Designing a minibinder against a DUF1364 family protein

The target is a DUF1364 family protein with this sequence: MFPRLKPYRSRTWLANVHEIENCVLCGKSGIQAAHSNQERGMSQKASDCLTAALCPECHGEIDNGRDMNRDERRARMNEAIVRTLDQLARRGLVRAV

The starting binder is: EEDIERLIKDTARALIEQAAERRGLSPEVISQIKNADDLIKFVEKNLGASDENNGPIFVIDPQ

The two are predicted to dock like this:
């Protein structure tokens, strides 16, 4: 979780995540830009780049799923974030300069 | 199965390798990205964090 001083905030990032029409974990249509749980409840929300394109069902499993412990839910969310990042990169929406 | 580890490595190469070349970063930086958390932290640090000596390595374009 280090270093974390200023969360990244970008409406463009979140809008781009919403262009991913299918959940990166299950493939179902209809997604939310889900923020990482690991920093929720601190002084501020997780960075917008720590979001994943998830359907409400997968989002709910990560937040509250009874079949996973906290570490498993965190790992699942991190997987979703990486898959979302890969999709943004493939679309040319995030790129190295 | 193991696809996540391959995805992490492929994503790191797609996003970081060119930046490493341009910014003088060692290729070992990419080899140090072993899991999702490493990749996510690297991207976040170089996208949204201020670095007084360097600008961001990554940019976001609108769709």
């Amino acid at each position: 979780m280090f270093p974390r001083l200023k969360p990244y905030r970008s409406r463009t990032w979140l809008a781009n995540v919403h262009e991913i029409e299918n959940c990166v974990l299950c493939g179902k249509s209809g997604i939310q830009a889900a923020h990482s749980n690991q920093e929720r409840g601190m002084s501020q929300k997780a960075s917008d780049c720590l979001t994943a394109a998830l359907c409400p069902e997968c989002h709910g499993e990560i937040d509250n799923g009874r079949d996973m412990n906290r570490d498993e839910r965190r790992a699942r969310m991190n997987e979703a974030i990486v898959r979302t990042l890969d999709q943004l990169a493939r679309r040319g929406l995030v790129r190295a300069v | 199965e193991e696809d996540i580890e391959r995805l992490i490595k492929d994503t790191a190469r797609a996003l970081i390798e060119q930046a490493a070349e341009r910014r003088g970063l060692s290729p070992e930086v990419i080899s140090q990205i072993k899991n999702a958390d490493d990749l996510i932290k690297f991207v976040e640090k170089n996208l949204g964090a201020s670095d007084e000596n360097n600008g961001p390595i990554f940019v976001i374009d609108p769709q």

All structures, and the effects of every replacement, are computed predictions rather than measurements.

1. Asp10Arg and Ala14Arg change two residues in the binder's first helix, neither in steady contact with the target. Hypothetically, would they make binding worse or better? Far better, by prediction, and both are carried forward. Arg10 forms a salt bridge with target Asp86, and Arg14 rests against target Ala89 and Arg90. These gains probably outweigh placing two positive charges near Arg90, though neither replacement can be credited alone.

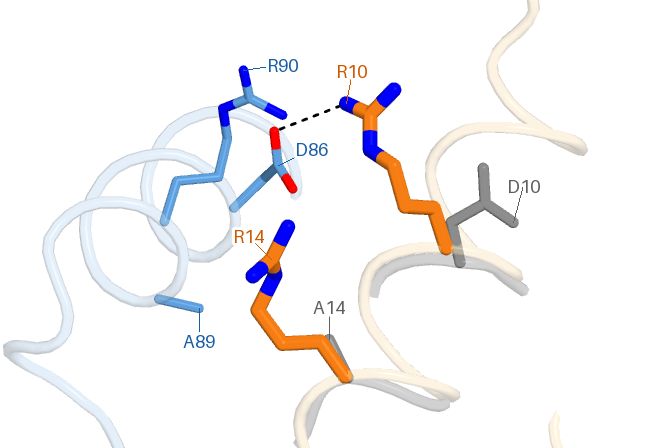
Asp10Arg and Ala14Arg are shown with old side chains gray, new ones orange, and target Asp86, Ala89 and Arg90 blue. These views use one predicted model apiece and draw its polar contacts as dashes; the text goes by what most predictions agree on, which may be fewer bonds.

2. Arg22Leu replaces a first-helix arginine that lies against target Val97. Does it reduce predicted affinity? No, it raises it, and Leu22 joins the running best. The leucine touches both Ala96 and Val97 of the target, a nonpolar pair that likely suits it better than a charged side chain.

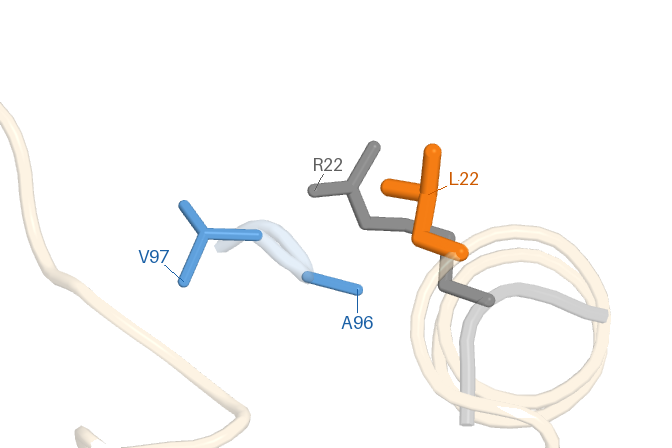
Arg22Leu is shown beside target Ala96 and Val97.

3. Lys41Ala changes a third-helix residue with no steady target contact. Asp61Ala changes a loop residue that pairs with target Arg95 and hydrogen-bonds through its backbone to target Asn16 and Leu93. Which way should affinity shift? Sharply downward, by prediction, so both are dropped. Ala61 keeps the backbone bonds but loses the salt bridge, the likelier cause.

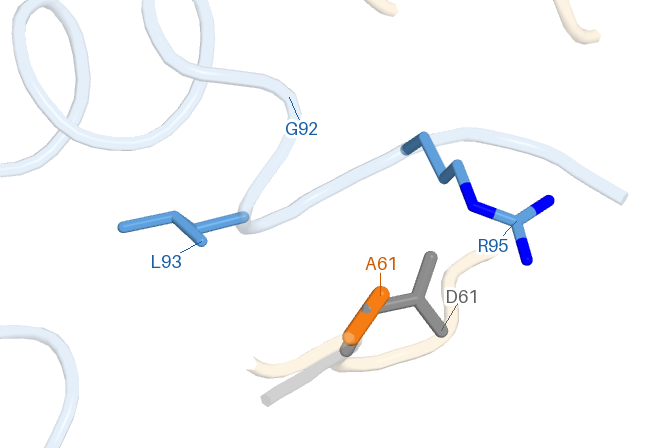
Asp61Ala is shown with target Gly92, Leu93 and Arg95.

4. Glu1Gln alters the binder's first residue, which pairs with target Arg83 near the like-charged Glu79. Ile57Gly alters a loop residue whose backbone bonds to that of target Val97. What is the expected outcome relative to the running best? Binding is likely much impaired, and neither is kept. Gln1 loses the salt bridge, while Gly57 retains its bond but may make the loop too flexible.

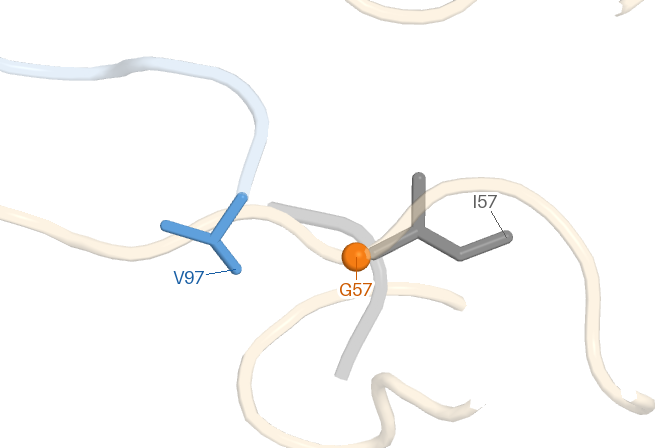
Ile57Gly is shown beside target Val97.

5. Ile4Leu changes a first-helix contact with target Glu79 and Val82, and Ile60Ala changes a strand residue nestled against target Thr12, Trp13, Leu93 and Val94. Is this variant worth synthesizing for tighter binding? No, it is predicted to bind far worse and is set aside. Leu4 retains only Glu79, and Ala60 only Trp13. Alanine probably leaves a largely hydrophobic site underfilled.

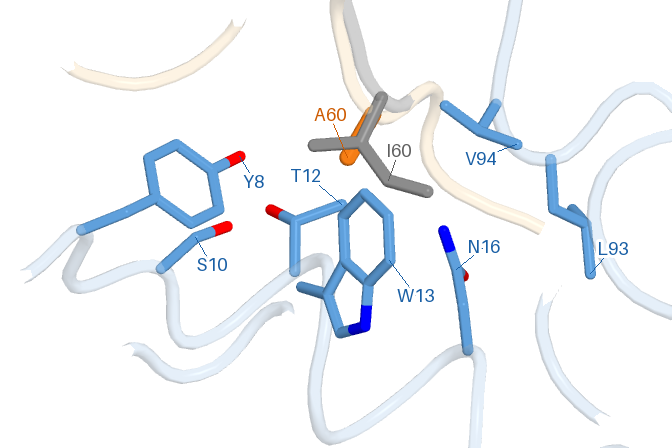
Ile60Ala is shown with target residues including Thr12, Trp13, Leu93 and Val94.

6. Leu7Val changes a first-helix residue touching target Arg83 and Asp86, and Asp61Glu lengthens the acid paired with target Arg95. Would you expect them to loosen the binder's hold? No, the modelled hold tightens, and both enter the running best. Val7 touches only Asp86, while Glu61 keeps the salt bridge and backbone bonds and adds packing against target Leu93 and Arg95. A closer fit at either site could be responsible.

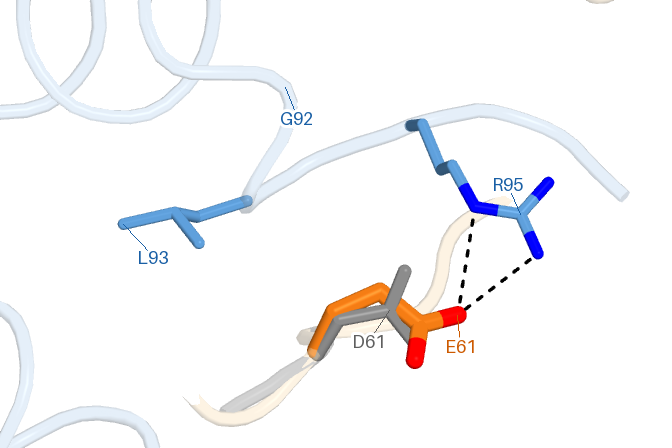
Asp61Glu is shown with target Gly92, Leu93 and Arg95.

7. Pro56Val replaces a loop proline that grazes target Val97, and Glu61Ala replaces the partner of target Asn16, Leu93 and Arg95. Hypothetically, would binding be worse or better? Far worse in the prediction, so the running best stands. Neither new residue holds a steady target contact. Losing the salt bridge and proline's rigidity together may unsettle this stretch.

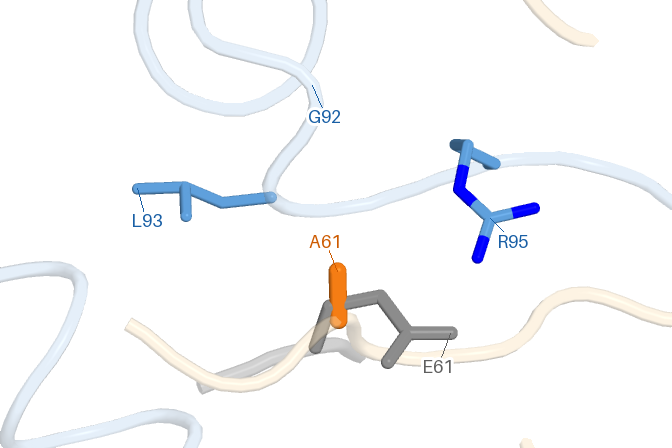
Glu61Ala is shown with target Gly92, Leu93 and Arg95.

8. Leu22Arg changes the contact with target Ala96 and Val97, and Glu61Ala the pairing with target Arg95. Do they reduce predicted affinity? Yes, greatly, and both are discarded. Arg22 touches only Val97, and Ala61 keeps only its backbone bonds. Lost nonpolar packing and lost charge pairing probably both matter.

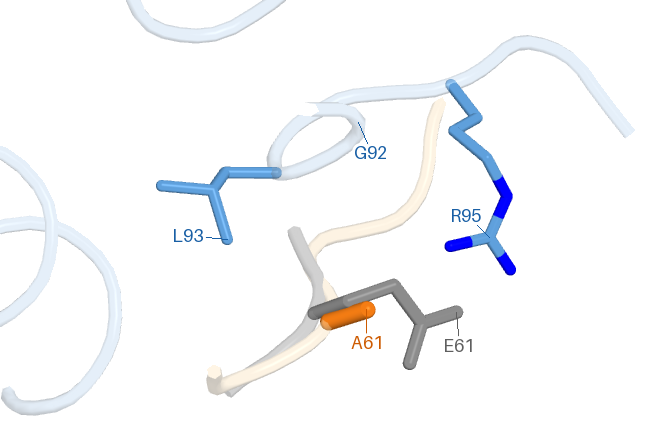
Glu61Ala appears beside target Gly92, Leu93 and Arg95.

9. Ile4Glu and Val7Tyr change first-helix residues, the former now touching target Glu79, Val82 and Arg83, the latter target Asp86. In which direction do they move affinity? Predicted affinity drops steeply, and neither is retained. Glu4 has no steady contact, and Tyr7 only brushes Arg83. Target Glu79 may repel the new acid, and tyrosine may be too bulky between the helices.

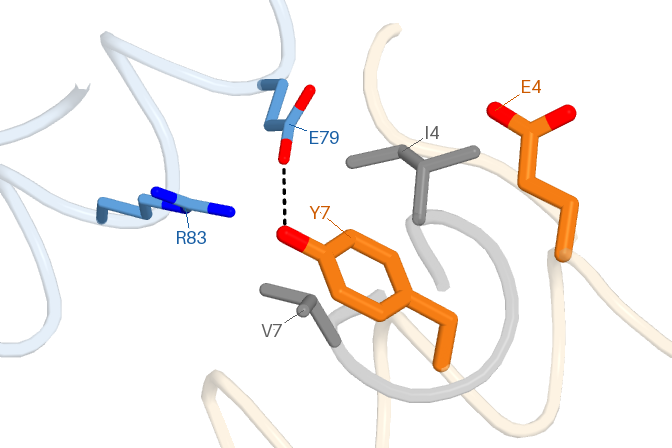
Ile4Glu and Val7Tyr are shown with target Glu79 and Arg83, the old binder overlaid on the new pose.

10. Ile4Leu reshapes the side chain against target Glu79, Val82 and Arg83, while Glu61Ala shortens the one against target Leu93 and Arg95. How is binding expected to compare with the running best? It is likely much impaired, so the pair is dropped. Leu4 no longer reaches Arg83, and Ala61 makes only backbone bonds. The missing salt bridge is again the main suspect.

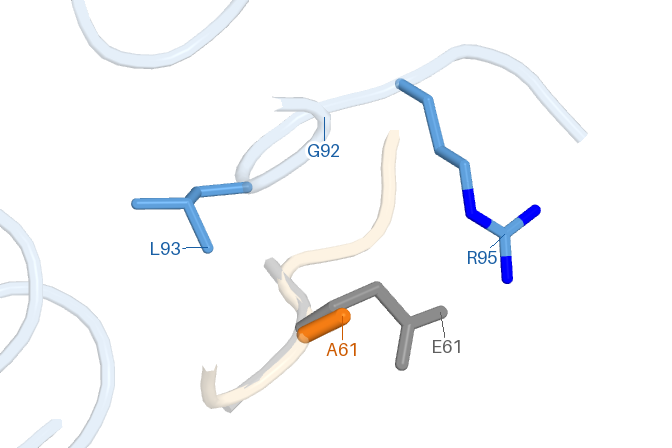
Glu61Ala is drawn with target Gly92, Leu93 and Arg95.

11. Ala36Pro changes a third-helix residue touching target Asn78, and Glu61Ala changes the partner of target Arg95. Is the variant worth making if tighter binding is the goal? No, its computed binding is far worse, and the running best stays. Pro36 still touches Asn78, whereas Ala61 loses its side-chain contacts. That points toward position 61, although proline could also strain the helix.

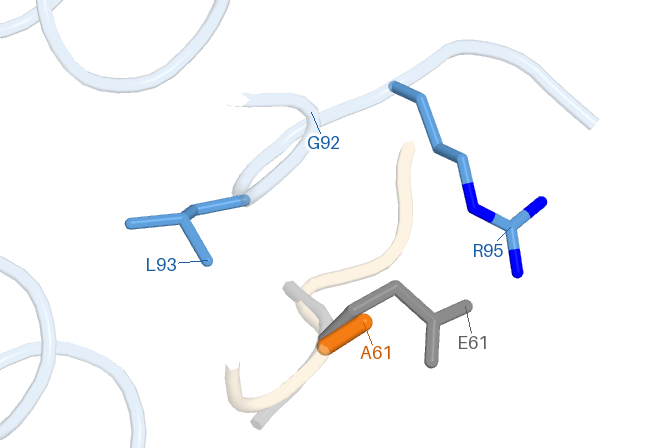
Glu61Ala is shown near target Gly92, Leu93 and Arg95.

12. Glu2Asn alters a loop residue whose backbone bonds to target Arg83. Glu44Leu alters a third-helix residue that hydrogen-bonds to target Ser47 and lies against Cys49 and Leu50. Would you expect the hold to loosen? Yes, it is predicted to loosen greatly, and neither is kept. The binder cannot be placed reliably, so its new contacts are unknown. Leucine's inability to replace the Ser47 bond is one possible cause.

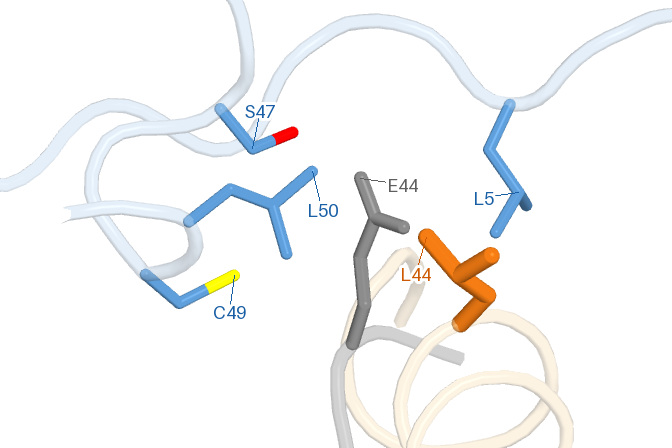
Glu44Leu is shown with target Ser47, Cys49 and Leu50, the variant overlaid on the earlier pose.

13. Gln18Trp replaces a first-helix residue that touches target Arg95 and bonds to the backbone of Ala96, and Leu22Phe replaces the contact with target Ala96 and Val97. Would they hypothetically make binding worse or better? Far worse, as modelled, so both are rejected. Trp18 only skims Ala96, and Phe22 has no steady contact. The rings may be too large to settle along this end of the target.

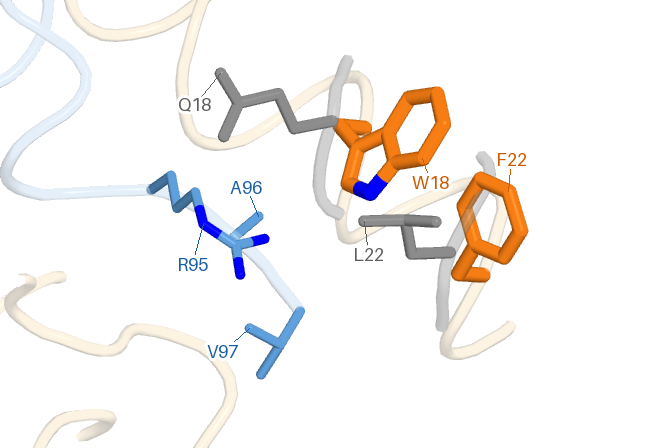
Gln18Trp and Leu22Phe are shown with target Arg95, Ala96 and Val97.

14. Leu22Arg alone restores the starting residue where leucine meets target Ala96 and Val97. Does it reduce predicted affinity? Yes, by a large margin, and Leu22 stays. Arg22 touches Val97 and trades packing against Ala96 for a hydrogen bond to its backbone. As in round 2, nonpolar contact appears more valuable here.

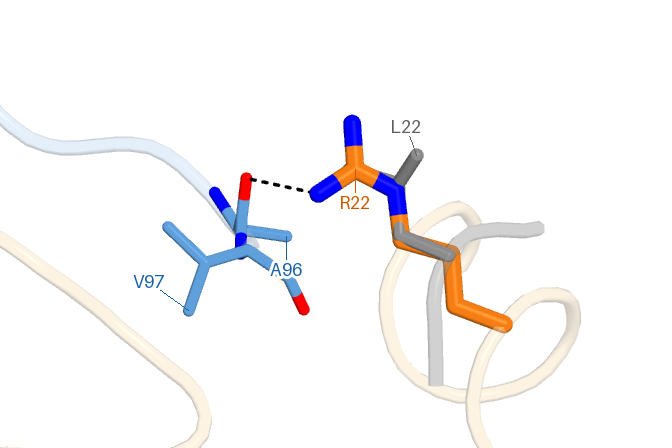
Leu22Arg is shown beside target Ala96 and Val97.

15. Val7Leu changes the first-helix contact with target Asp86, and Val43Pro a third-helix contact with target Leu85. Which way is affinity predicted to go? Far downward, and neither is adopted. No dependable bound arrangement emerges, so contacts cannot explain the result. Proline probably disrupts the helix, since earlier designs accommodate Leu7.

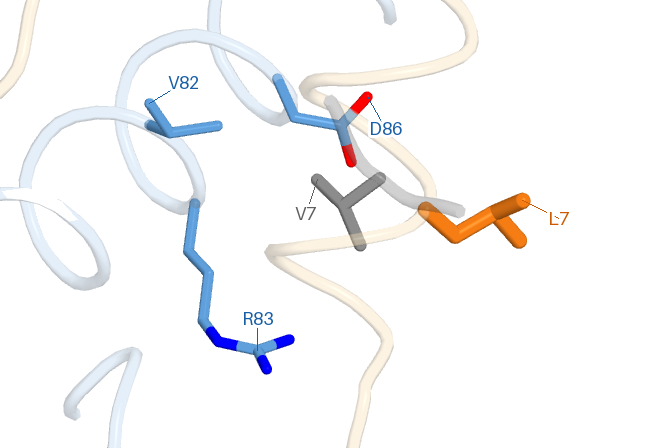
Val7Leu is shown with target Val82, Arg83 and Asp86, the variant overlaid on the earlier pose.

16. Gln18Leu and Arg23Ile replace first-helix residues that hydrogen-bond to the target backbone at Ala96 and Val97, respectively. What outcome is expected against the running best? Binding is likely much impaired, and both are left behind. The binder shifts: Leu18 grazes target Asp86 and Arg90, while Ile23 touches target Arg95 and Ala96 and bonds backbone to backbone with the latter. Binder Ile4 loses target Glu79 and Val82. The polar side chains may have helped keep the helix aligned.

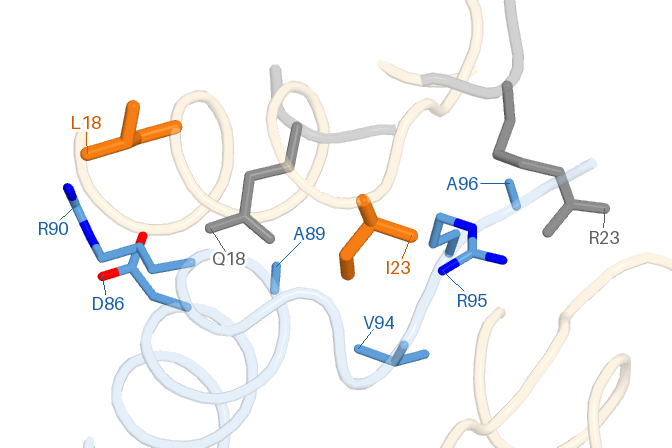
Gln18Leu and Arg23Ile are shown with target Asp86, Arg90, Arg95 and Ala96, the old binder overlaid on the new pose.

17. Ile4Leu changes the contact with target Glu79, Val82 and Arg83, and Glu61Asp shortens the acid against target Leu93 and Arg95. Is this variant worth synthesizing to gain affinity? Probably not; predicted binding is about unchanged, and the running best remains. Leu4 touches Glu79 and Val82, and Asp61 preserves the salt bridge. Only position 61 differs from round 10, which supports the value of an acid there. Leu4 seems tolerated, implicating Ile60Ala in round 5.

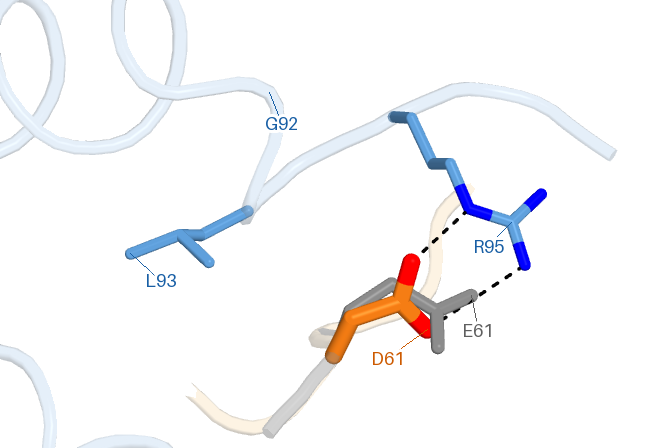
Glu61Asp is shown with target Gly92, Leu93 and Arg95.

18. Ile57Gly alone changes the loop residue whose backbone bonds to target Val97. Would you expect it to loosen the hold? Yes, the modelled hold loosens, and Ile57 stays. The bond survives, so the contacts do not explain the decline. Glycine's flexibility may make the bound shape costlier to adopt.

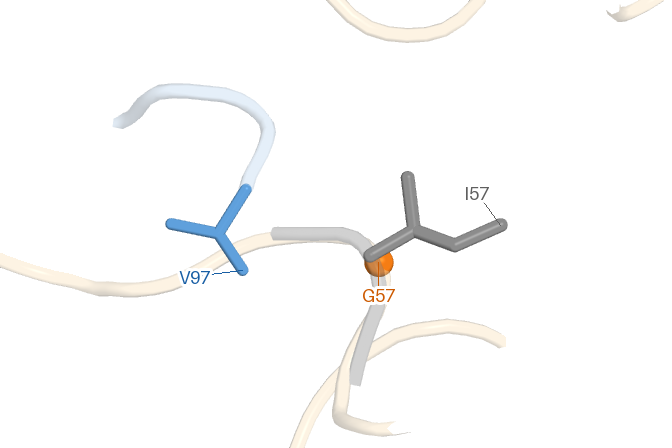
Ile57Gly appears next to target Val97.

The best design overall carries Leu7Val, Asp10Arg, Ala14Arg, Arg22Leu and Asp61Glu. It has a confidently modelled interface and is predicted to bind far better than the start. Its sequence is: EEDIERVIKRTARRLIEQAAELRGLSPEVISQIKNADDLIKFVEKNLGASDENNGPIFVIEPQ

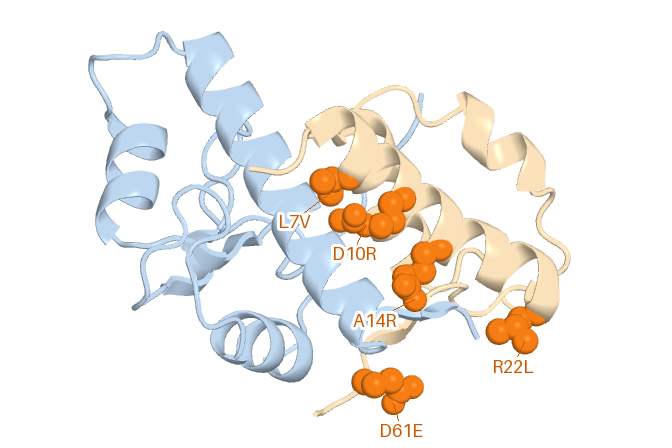
The final complex shows the target in pale blue and the binder in pale orange, with side chains that differ from the start as orange spheres.

The predictions favor an acid, Glu or Asp, at binder position 61 to pair with target Arg95, and leucine at 22 against target Ala96 and Val97. Arginines at 10 and 14 are favored as a pair, facing target Asp86, Ala89 and Arg90. Combined replacements suggest medium-sized aliphatic residues at 4 and 7, a substantial hydrophobic side chain at 60, and hydrogen-bonding side chains at 18, 23 and 44. Binder Leu15, Leu39, Ile40, Val43 and Leu47 supply further nonpolar packing, while the backbone at 57, 59 and 61 pairs with target Val97, Arg95 and Leu93.

The predictions disfavor alanine at 61, arginine at 22 and glycine at 57. Less certainly, because these changes come in pairs, they also disfavor an acid at 4, aromatic rings at 7, 18 and 22, and proline at 43.